Scientist: The target is a GNAT family protein from Cryptosporangium: MFAKPLGDGAELRPLEPWHSEELLANVDRGRESIGRWIRLADAVTDSASAHAFLRDYAEKAAADTGRIFGIWLHDELVGGVLFRIMDIPRGYAEAGCWLQPSATGRGLVTRATRAIIDWAITERGIHRVEWQVSTGNDASIAVAKRLGMQRDGVLREHYLFHGRRDDIEIWSVLAHEWR

The starting minibinder has 65 residues: MKSNREQMQEDYLKIIVLMPKDPEEFKKKADEFEKKFGKLKLSPSDQKYFENVSAFQRSFIKENE

Co-folded model of the target and the binder:
């Protein structure tokens, strides 16, 4: 199994369909906070839906159109990082993350996201990585800043989520900026 | 030289691309995966990975019967 150390007892490992129970438990431990800004908590509500979600990412991995990785702290799944979109011919990817509240404050998302962006740029020929985030999601915006991303713009009322229309900030990093 | 884990991961990705396209070829390749790696002396971690992949592939085959 692919394992990349993140330090402090944490590892980055692929998240596969057979991790459905771990994903459900991880989401359950953080439903309110995870579900505030993104649809993961809506998509993963029981064992069957957790499996379906991970199976969709296994299909993306096979088609080379996406990837999903778990953040494992002391062998417990505590969050993840992903490429919701990978378009290799265009050299484009869109990254995202989630983390349960008890695992925050350790820099785990920043380190995990750095690892997958580094892989995408250096090994997969990705030129541009986007990070799309609701304007009110300060924790996620802080991750973009720590990664050295630039804000390209704001899409007004772009994301309809639970009856709320969020402005979406588009953050990005380019291959020639990445160290 | 590729490790057993690296070979299993590569073969798995080649096999799962067949799931939406060609279920009969998927089944054939899943059977070949089990023959190829099931006879090897794998580390405990690699053995668990092998078993997880095999179970996942078999669950898909059952869904399409």
């Amino acid at each position: 199994m692919f394992a990349k150390p993140l330090g402090d007892g944490a590892e980055l490992r692929p998240l596969e369909p057979w991790h459905s129970e771990e994903l459900l438990a991880n989401v359950d431990r953080g439903r309110e906070s995870i579900g505030r800004w993104i649809r993961l908590a809506d998509a993963v509500t029981d064992s069957a839906s957790a499996h379906a979600f991970l199976r969709d990412y296994a299909e993306k991995a096979a088609a080379d159109t996406g990837r999903i990785f778990g953040i494992w702290l002391h062998d417990e799944l505590v969050g993840g990082v992903l490429f919701r979109i990978m378009d290799i011919p265009r050299g484009y990817a869109e990254a995202g993350c989630w983390l349960q509240p008890s695992a925050t404050g350790r820099g785990l998302v920043t380190r995990a996201t750095r690892a997958i962006i580094d892989w995408a740029i250096t090994e997969r020929g990705i030129h541009r990585v986007e990070w799309q985030v609701s304007t009110g999601n300060d924790a996620s915006i802080a991750v973009a800043k720590r990664l050295g991303m630039q804000r390209d713009g704001v899409l007004r009322e772009h994301y309809l989520f639970h009856g709320r229309r969020d402005d979406i900030e588009i953050w990005s990093v380019l291959a020639h900026e990445w160290r | 030289m590729k490790s057993n884990r690296e070979q299993m991961q590569e073969d798995y990705l080649k096999i799962i691309v067949l799931m939406p396209k060609d279920p009969e070829e998927f089944k054939k390749k899943a059977d070949e995966f089990e023959k190829k790696f099931g006879k090897l002396k794998l580390s405990p971690s690699d053995q668990k990975y092998f078993e997880n992949v095999s179970a996942f592939q078999r669950s898909f085959i059952k869904e399409n019967e």

Where do they meet?

Colleague: Binder helix 1 lies against the target's Phe2, Glu16 and Trp18 in loops, and its helical Ala58, Glu59, Ala61 and Ala62. Binder helix 3 covers target Pro17, Trp18 and Arg55. All structures here are computer models, and the effects on binding are predicted from them, not measured.

Scientist: With the starting binder as the reference, what do Arg5Gln, Phe60Tyr and Glu63Phe do?

Colleague: Predicted affinity is about the same, so the reference stays. Gln5 rests against target Phe2, which arginine only grazes. Tyr60 preserves the packing on target Arg55, while Phe63 gives up the salt bridge to it.

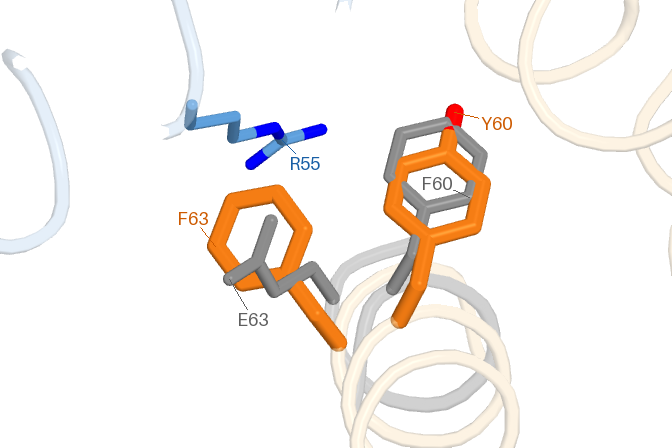
Phe60Tyr and Glu63Phe beside target Arg55, with old side chains gray, new ones orange and target residues blue. Dashes in these pictures mark polar contacts in a single prediction; the description keeps to bonds found in a majority of the models.

Scientist: What about Phe56Val alone?

Colleague: Predicted affinity is lower. Phe56, on helix 3, spans target Pro17, Trp18 and Arg55. The variant cannot be placed reliably, but valine is probably too short to cover that surface.

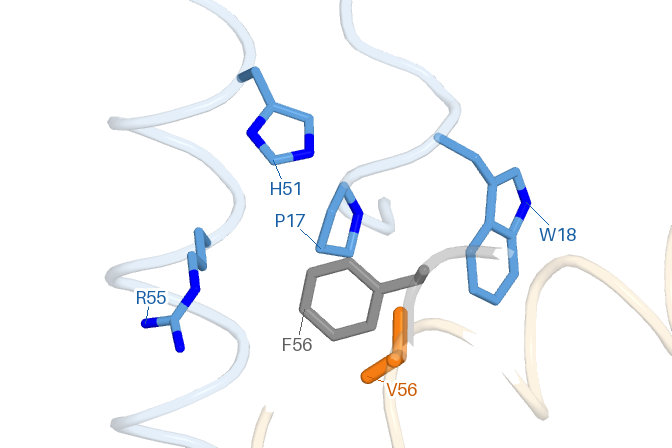
Phe56Val with target Pro17, Trp18, His51 and Arg55.

Scientist: And Arg5Asn, Gln9Pro and Asp46His?

Colleague: Predicted affinity is much lower, and the binding geometry is uncertain. In the reference, Gln9 sits against target Phe2, Arg5 brushes it and Asp46 has no lasting partner. Proline may disrupt helix 1, though its effect is not isolated.

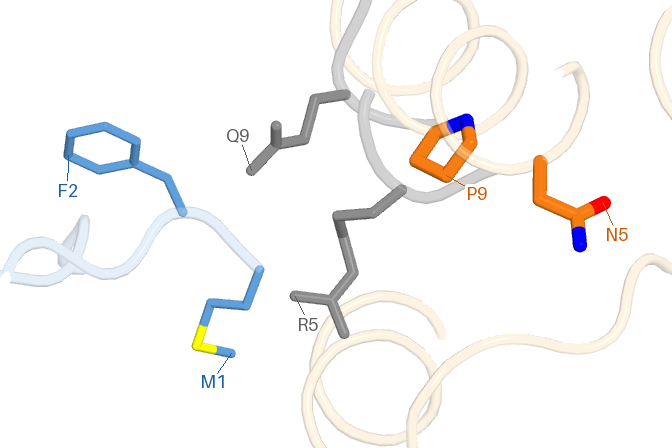
Arg5Asn and Gln9Pro, overlaid on the reference pose, near target Met1 and Phe2.

Scientist: How do Gln9Ser, Asp46Glu, Tyr49Phe and Glu63Gln fare?

Colleague: They lower predicted affinity. Binder Gln9, Tyr49 and Glu63 normally meet target Phe2, Trp18 and Arg55, respectively. Without a dependable model of the variant, the cause stays open.

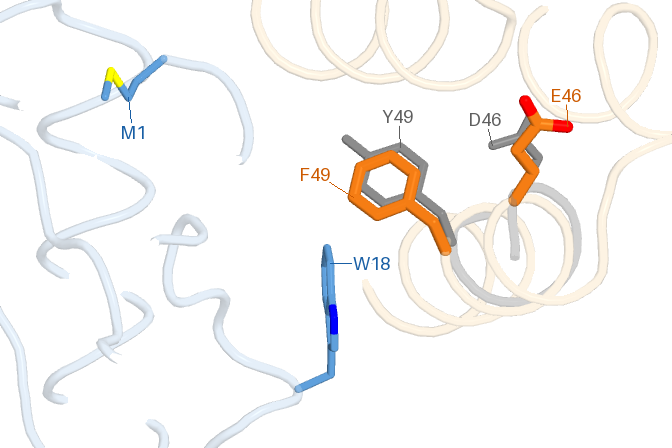
Tyr49Phe and Asp46Glu with target Met1 and Trp18.

Scientist: What does Gln9Trp do?

Colleague: It leaves predicted affinity essentially unchanged. The large ring reaches target Met1 and Pro14 as well as Phe2, and hydrogen-bonds to target Glu16, while binder Met19 loses target Glu59. A wider footprint need not be a better one.

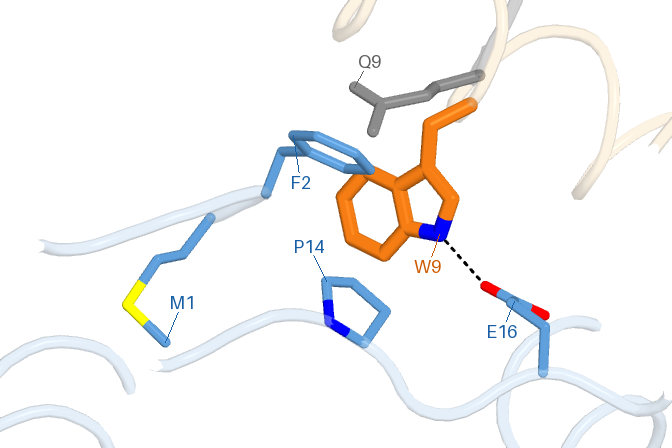
Gln9Trp among target Met1, Phe2, Pro14 and Glu16.

Scientist: Suppose Arg5Glu, Gln9Val, Leu13Met and Phe56His come together?

Colleague: Predicted affinity is lower, with no clear bound arrangement. The original residues meet target Phe2, Ala61 and the Trp18 patch. Histidine may be too polar to replace binder Phe56, but any of these substitutions could contribute.

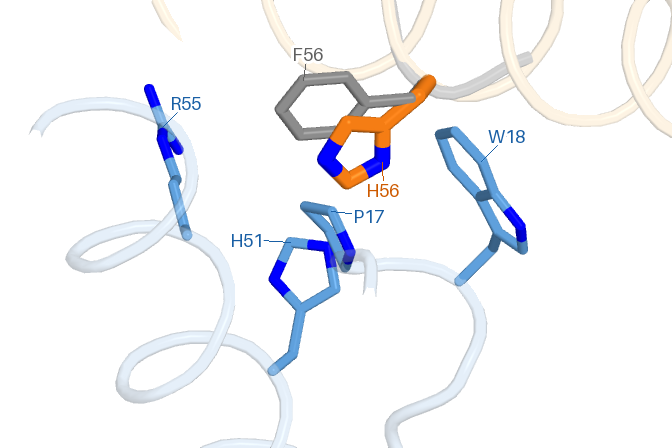
Phe56His, overlaid on the reference pose, with target Pro17, Trp18, His51 and Arg55.

Scientist: And Gln9Asn, Tyr12Phe, Asn52Pro and Phe60Val?

Colleague: This variant has lower predicted affinity, and its placement is unresolved. Phe12 lacks the hydroxyl that tyrosine offers target Glu16, and Pro52 may distort helix 3 beside target Trp18. The side chains facing target Phe2 and Arg55 also shrink.

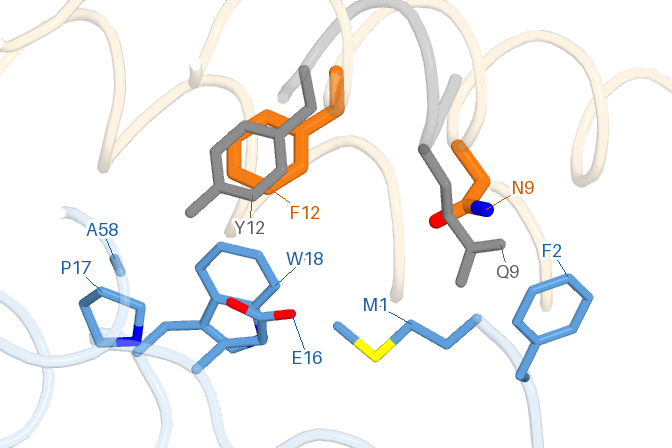
Tyr12Phe and Gln9Asn with target Met1, Phe2, Glu16, Pro17, Trp18 and Ala58.

Scientist: What happens with Gln9Val, Tyr12Trp and Phe60Tyr?

Colleague: Predicted affinity comes out lower, and the new contacts are uncertain. Tryptophan may not reproduce tyrosine's fit against target Glu16 and Trp18, while valine, facing target Phe2, suits a helix less well than glutamine.

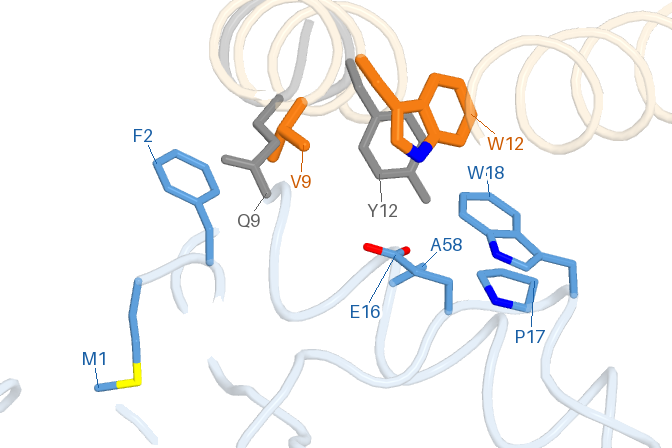
Tyr12Trp and Gln9Val with target Met1, Phe2, Glu16, Pro17, Trp18 and Ala58.

Scientist: How about Ile16Val, Pro23Lys, Ser45Ala and Asn52Gly?

Colleague: Predicted affinity is much higher, and this variant becomes the reference. Val16 keeps target Ala58 and Ala62 and adds Glu59. Gly52 only skims target Trp18, where asparagine packs. Binder Tyr12 now also packs against target Glu16, and binder Tyr49 against target Phe2, so smaller side chains may let the helices settle better. Lys23 in helix 2 and Ala45 in helix 3 make no persistent target contact, but the credit belongs to the whole set.

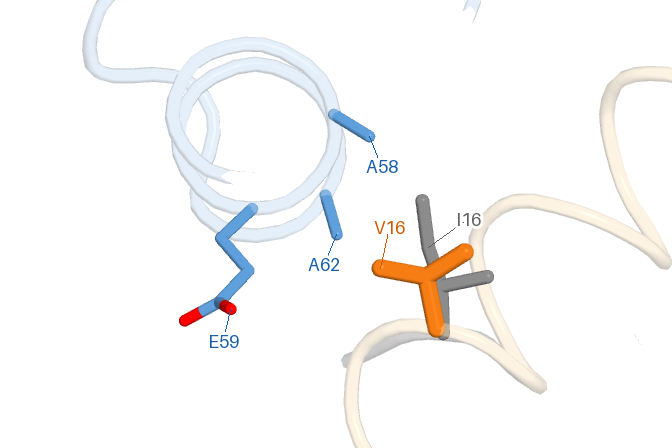
Ile16Val against target Ala58, Glu59 and Ala62.

Scientist: From there, what does Gly52Asp do?

Colleague: It makes predicted affinity much lower. Aspartate presses against target Trp18, and binder Val16 loses target Glu59. The likely problem is added bulk and a poorly hydrated charge beside the indole ring.

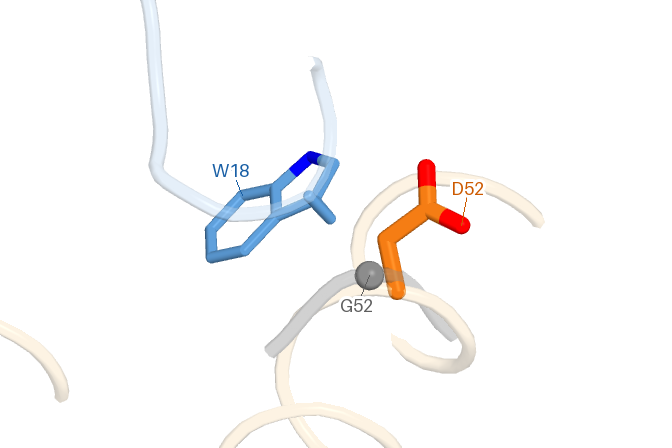
Gly52Asp beside target Trp18.

Scientist: And Val17Ala?

Colleague: Predicted affinity is higher, so Ala17 joins the reference. Valine rests on target Ala62, whereas alanine hardly reaches it. The contacts do not explain the gain, though alanine's preference for helices might.

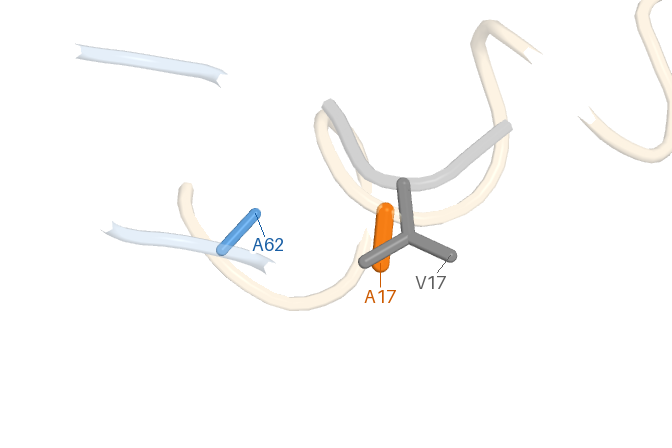
Val17Ala beside target Ala62.

Scientist: What comes of Arg5Ile, Pro20Lys and Glu25Leu?

Colleague: Together they give higher predicted affinity, and all are carried forward. Ile5 packs against target Phe2, as arginine does by now, but with a wholly nonpolar side chain. Unlike proline, Lys20 lies along target Glu59 and forms a salt bridge with it. Position 25, on helix 2, has no stable target partner. Either interface change could plausibly help.

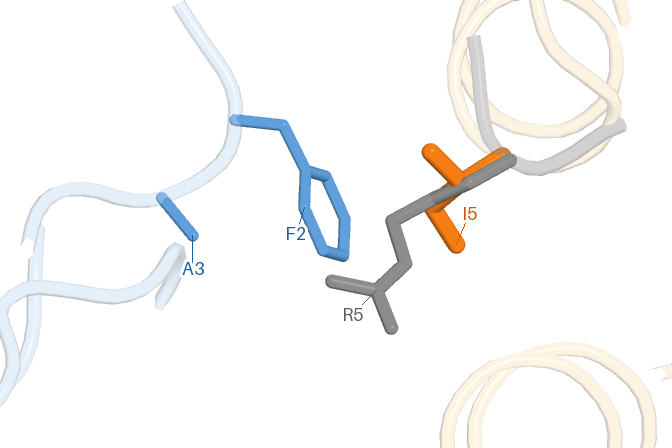
Arg5Ile near target Phe2 and Ala3.

Scientist: What about Ile5His, Gln9Lys, Phe56Asp and Glu63Asp?

Colleague: Predicted affinity is much lower. His5 touches target Met1 and hydrogen-bonds to the target's Phe2 backbone, while Lys9 and Asp56 form salt bridges with target Glu16 and Arg55, respectively. Binder Tyr49 takes over target Glu16 from binder Tyr12. However, position 56 loses target Pro17 and His51, and Asp63 loses target Arg55. The new polar links apparently cannot make up for what is lost.

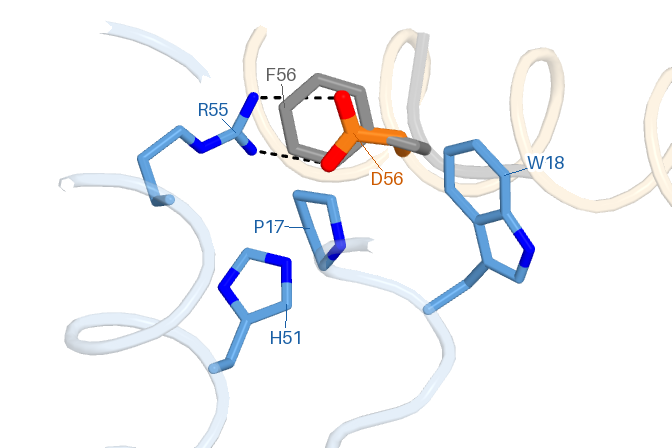
Phe56Asp with target Pro17, Trp18, His51 and Arg55.

Scientist: And Leu13Met, Ala17Leu and Glu63Asp?

Colleague: Predicted affinity hardly moves, and the reference stands. Met13 keeps target Ala61 and Ala62, and Leu17 reaches target Ala62 and Ala63. Meanwhile binder Val16 loses target Ala58, and binder positions 56 and 63 lose target Arg55. Gains and losses may cancel.

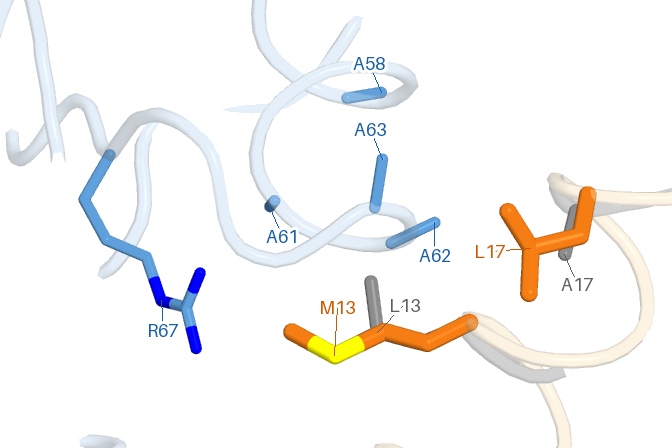
Leu13Met and Ala17Leu with target Ala58, Ala61, Ala62, Ala63 and Arg67.

Scientist: How do Met19Val, Phe56Tyr and Glu63Asp compare?

Colleague: Their predicted affinity is lower. All three positions let go of target Arg55, and Tyr56 keeps target Pro17 and Trp18 but loses His51. Binder Leu13 and Val16 also shed contacts with the target helix, suggesting a looser fit along it.

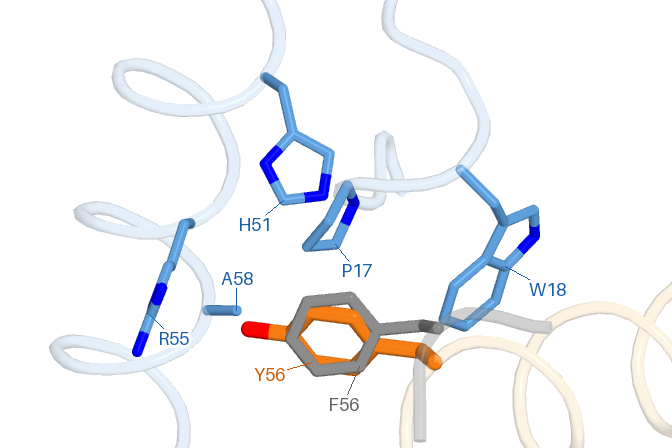
Phe56Tyr with target Pro17, Trp18, His51, Arg55 and Ala58.

Scientist: What does Tyr12Asn do alone?

Colleague: It lowers predicted affinity. The hydrogen bond to target Glu16 and the packing on target Glu16 and Trp18 disappear, and binder Leu13 loses target Ala62. Asparagine can hydrogen-bond, but seems too short to do so here.

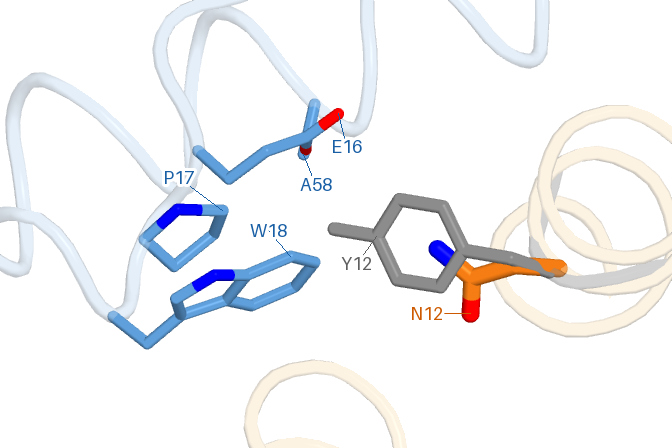
Tyr12Asn with target Glu16, Pro17, Trp18 and Ala58.

Scientist: And Ile5Val, Gln9Val, Gly52Tyr and Phe56Gln?

Colleague: Predicted affinity is far lower, with no trustworthy bound structure. Tyr52 may crowd target Trp18, Gln56 removes the aromatic ring beside it, and both valines shorten side chains facing target Phe2. Their effects cannot be separated.

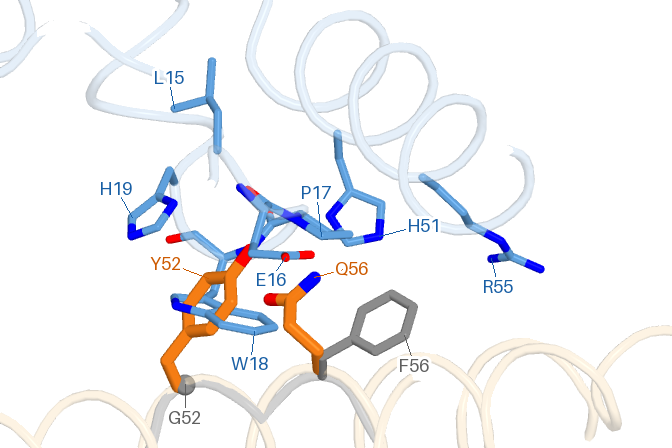
Phe56Gln and Gly52Tyr, overlaid on the reference pose, with target Leu15 through His19, His51 and Arg55.

Scientist: Which design is best overall?

Colleague: The one carrying Arg5Ile, Ile16Val, Val17Ala, Pro20Lys, Pro23Lys, Glu25Leu, Ser45Ala and Asn52Gly. Its predicted affinity is much higher than the starting binder's, and its interface is modelled with confidence.

Its sequence is: MKSNIEQMQEDYLKIVALMKKDKELFKKKADEFEKKFGKLKLSPADQKYFEGVSAFQRSFIKENE

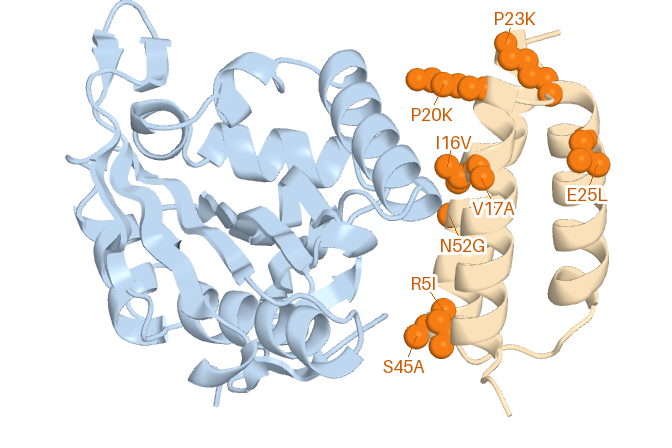
The final complex, with the target pale blue, the binder pale orange and side chains that differ from the start as orange spheres.

Scientist: So what does this target want from a binder?

Colleague: The predictions favor aromatic and nonpolar packing around target Trp18, supplied by binder Tyr12, Tyr49, Val53 and Phe56. Single substitutions support Tyr12, which also hydrogen-bonds to target Glu16, and Phe56, which extends to target Pro17, His51 and Arg55. They also favor glycine over aspartate at binder position 52, and alanine over valine at 17.

Evidence from combined substitutions favors nonpolar binder Ile5 against target Phe2, compact binder Val16 alongside Leu13 on the target's alanine-rich helix, and positive binder Lys20 opposite target Glu59. Binder Met19, Phe60 and Glu63 surround target Arg55, though some variants lose that salt bridge with little net change.

The predictions argue against shrinking binder positions 12 or 56, putting charge or bulk at 52 and, less certainly, introducing proline within the contacting helices. They do not reward extra contacts for their own sake.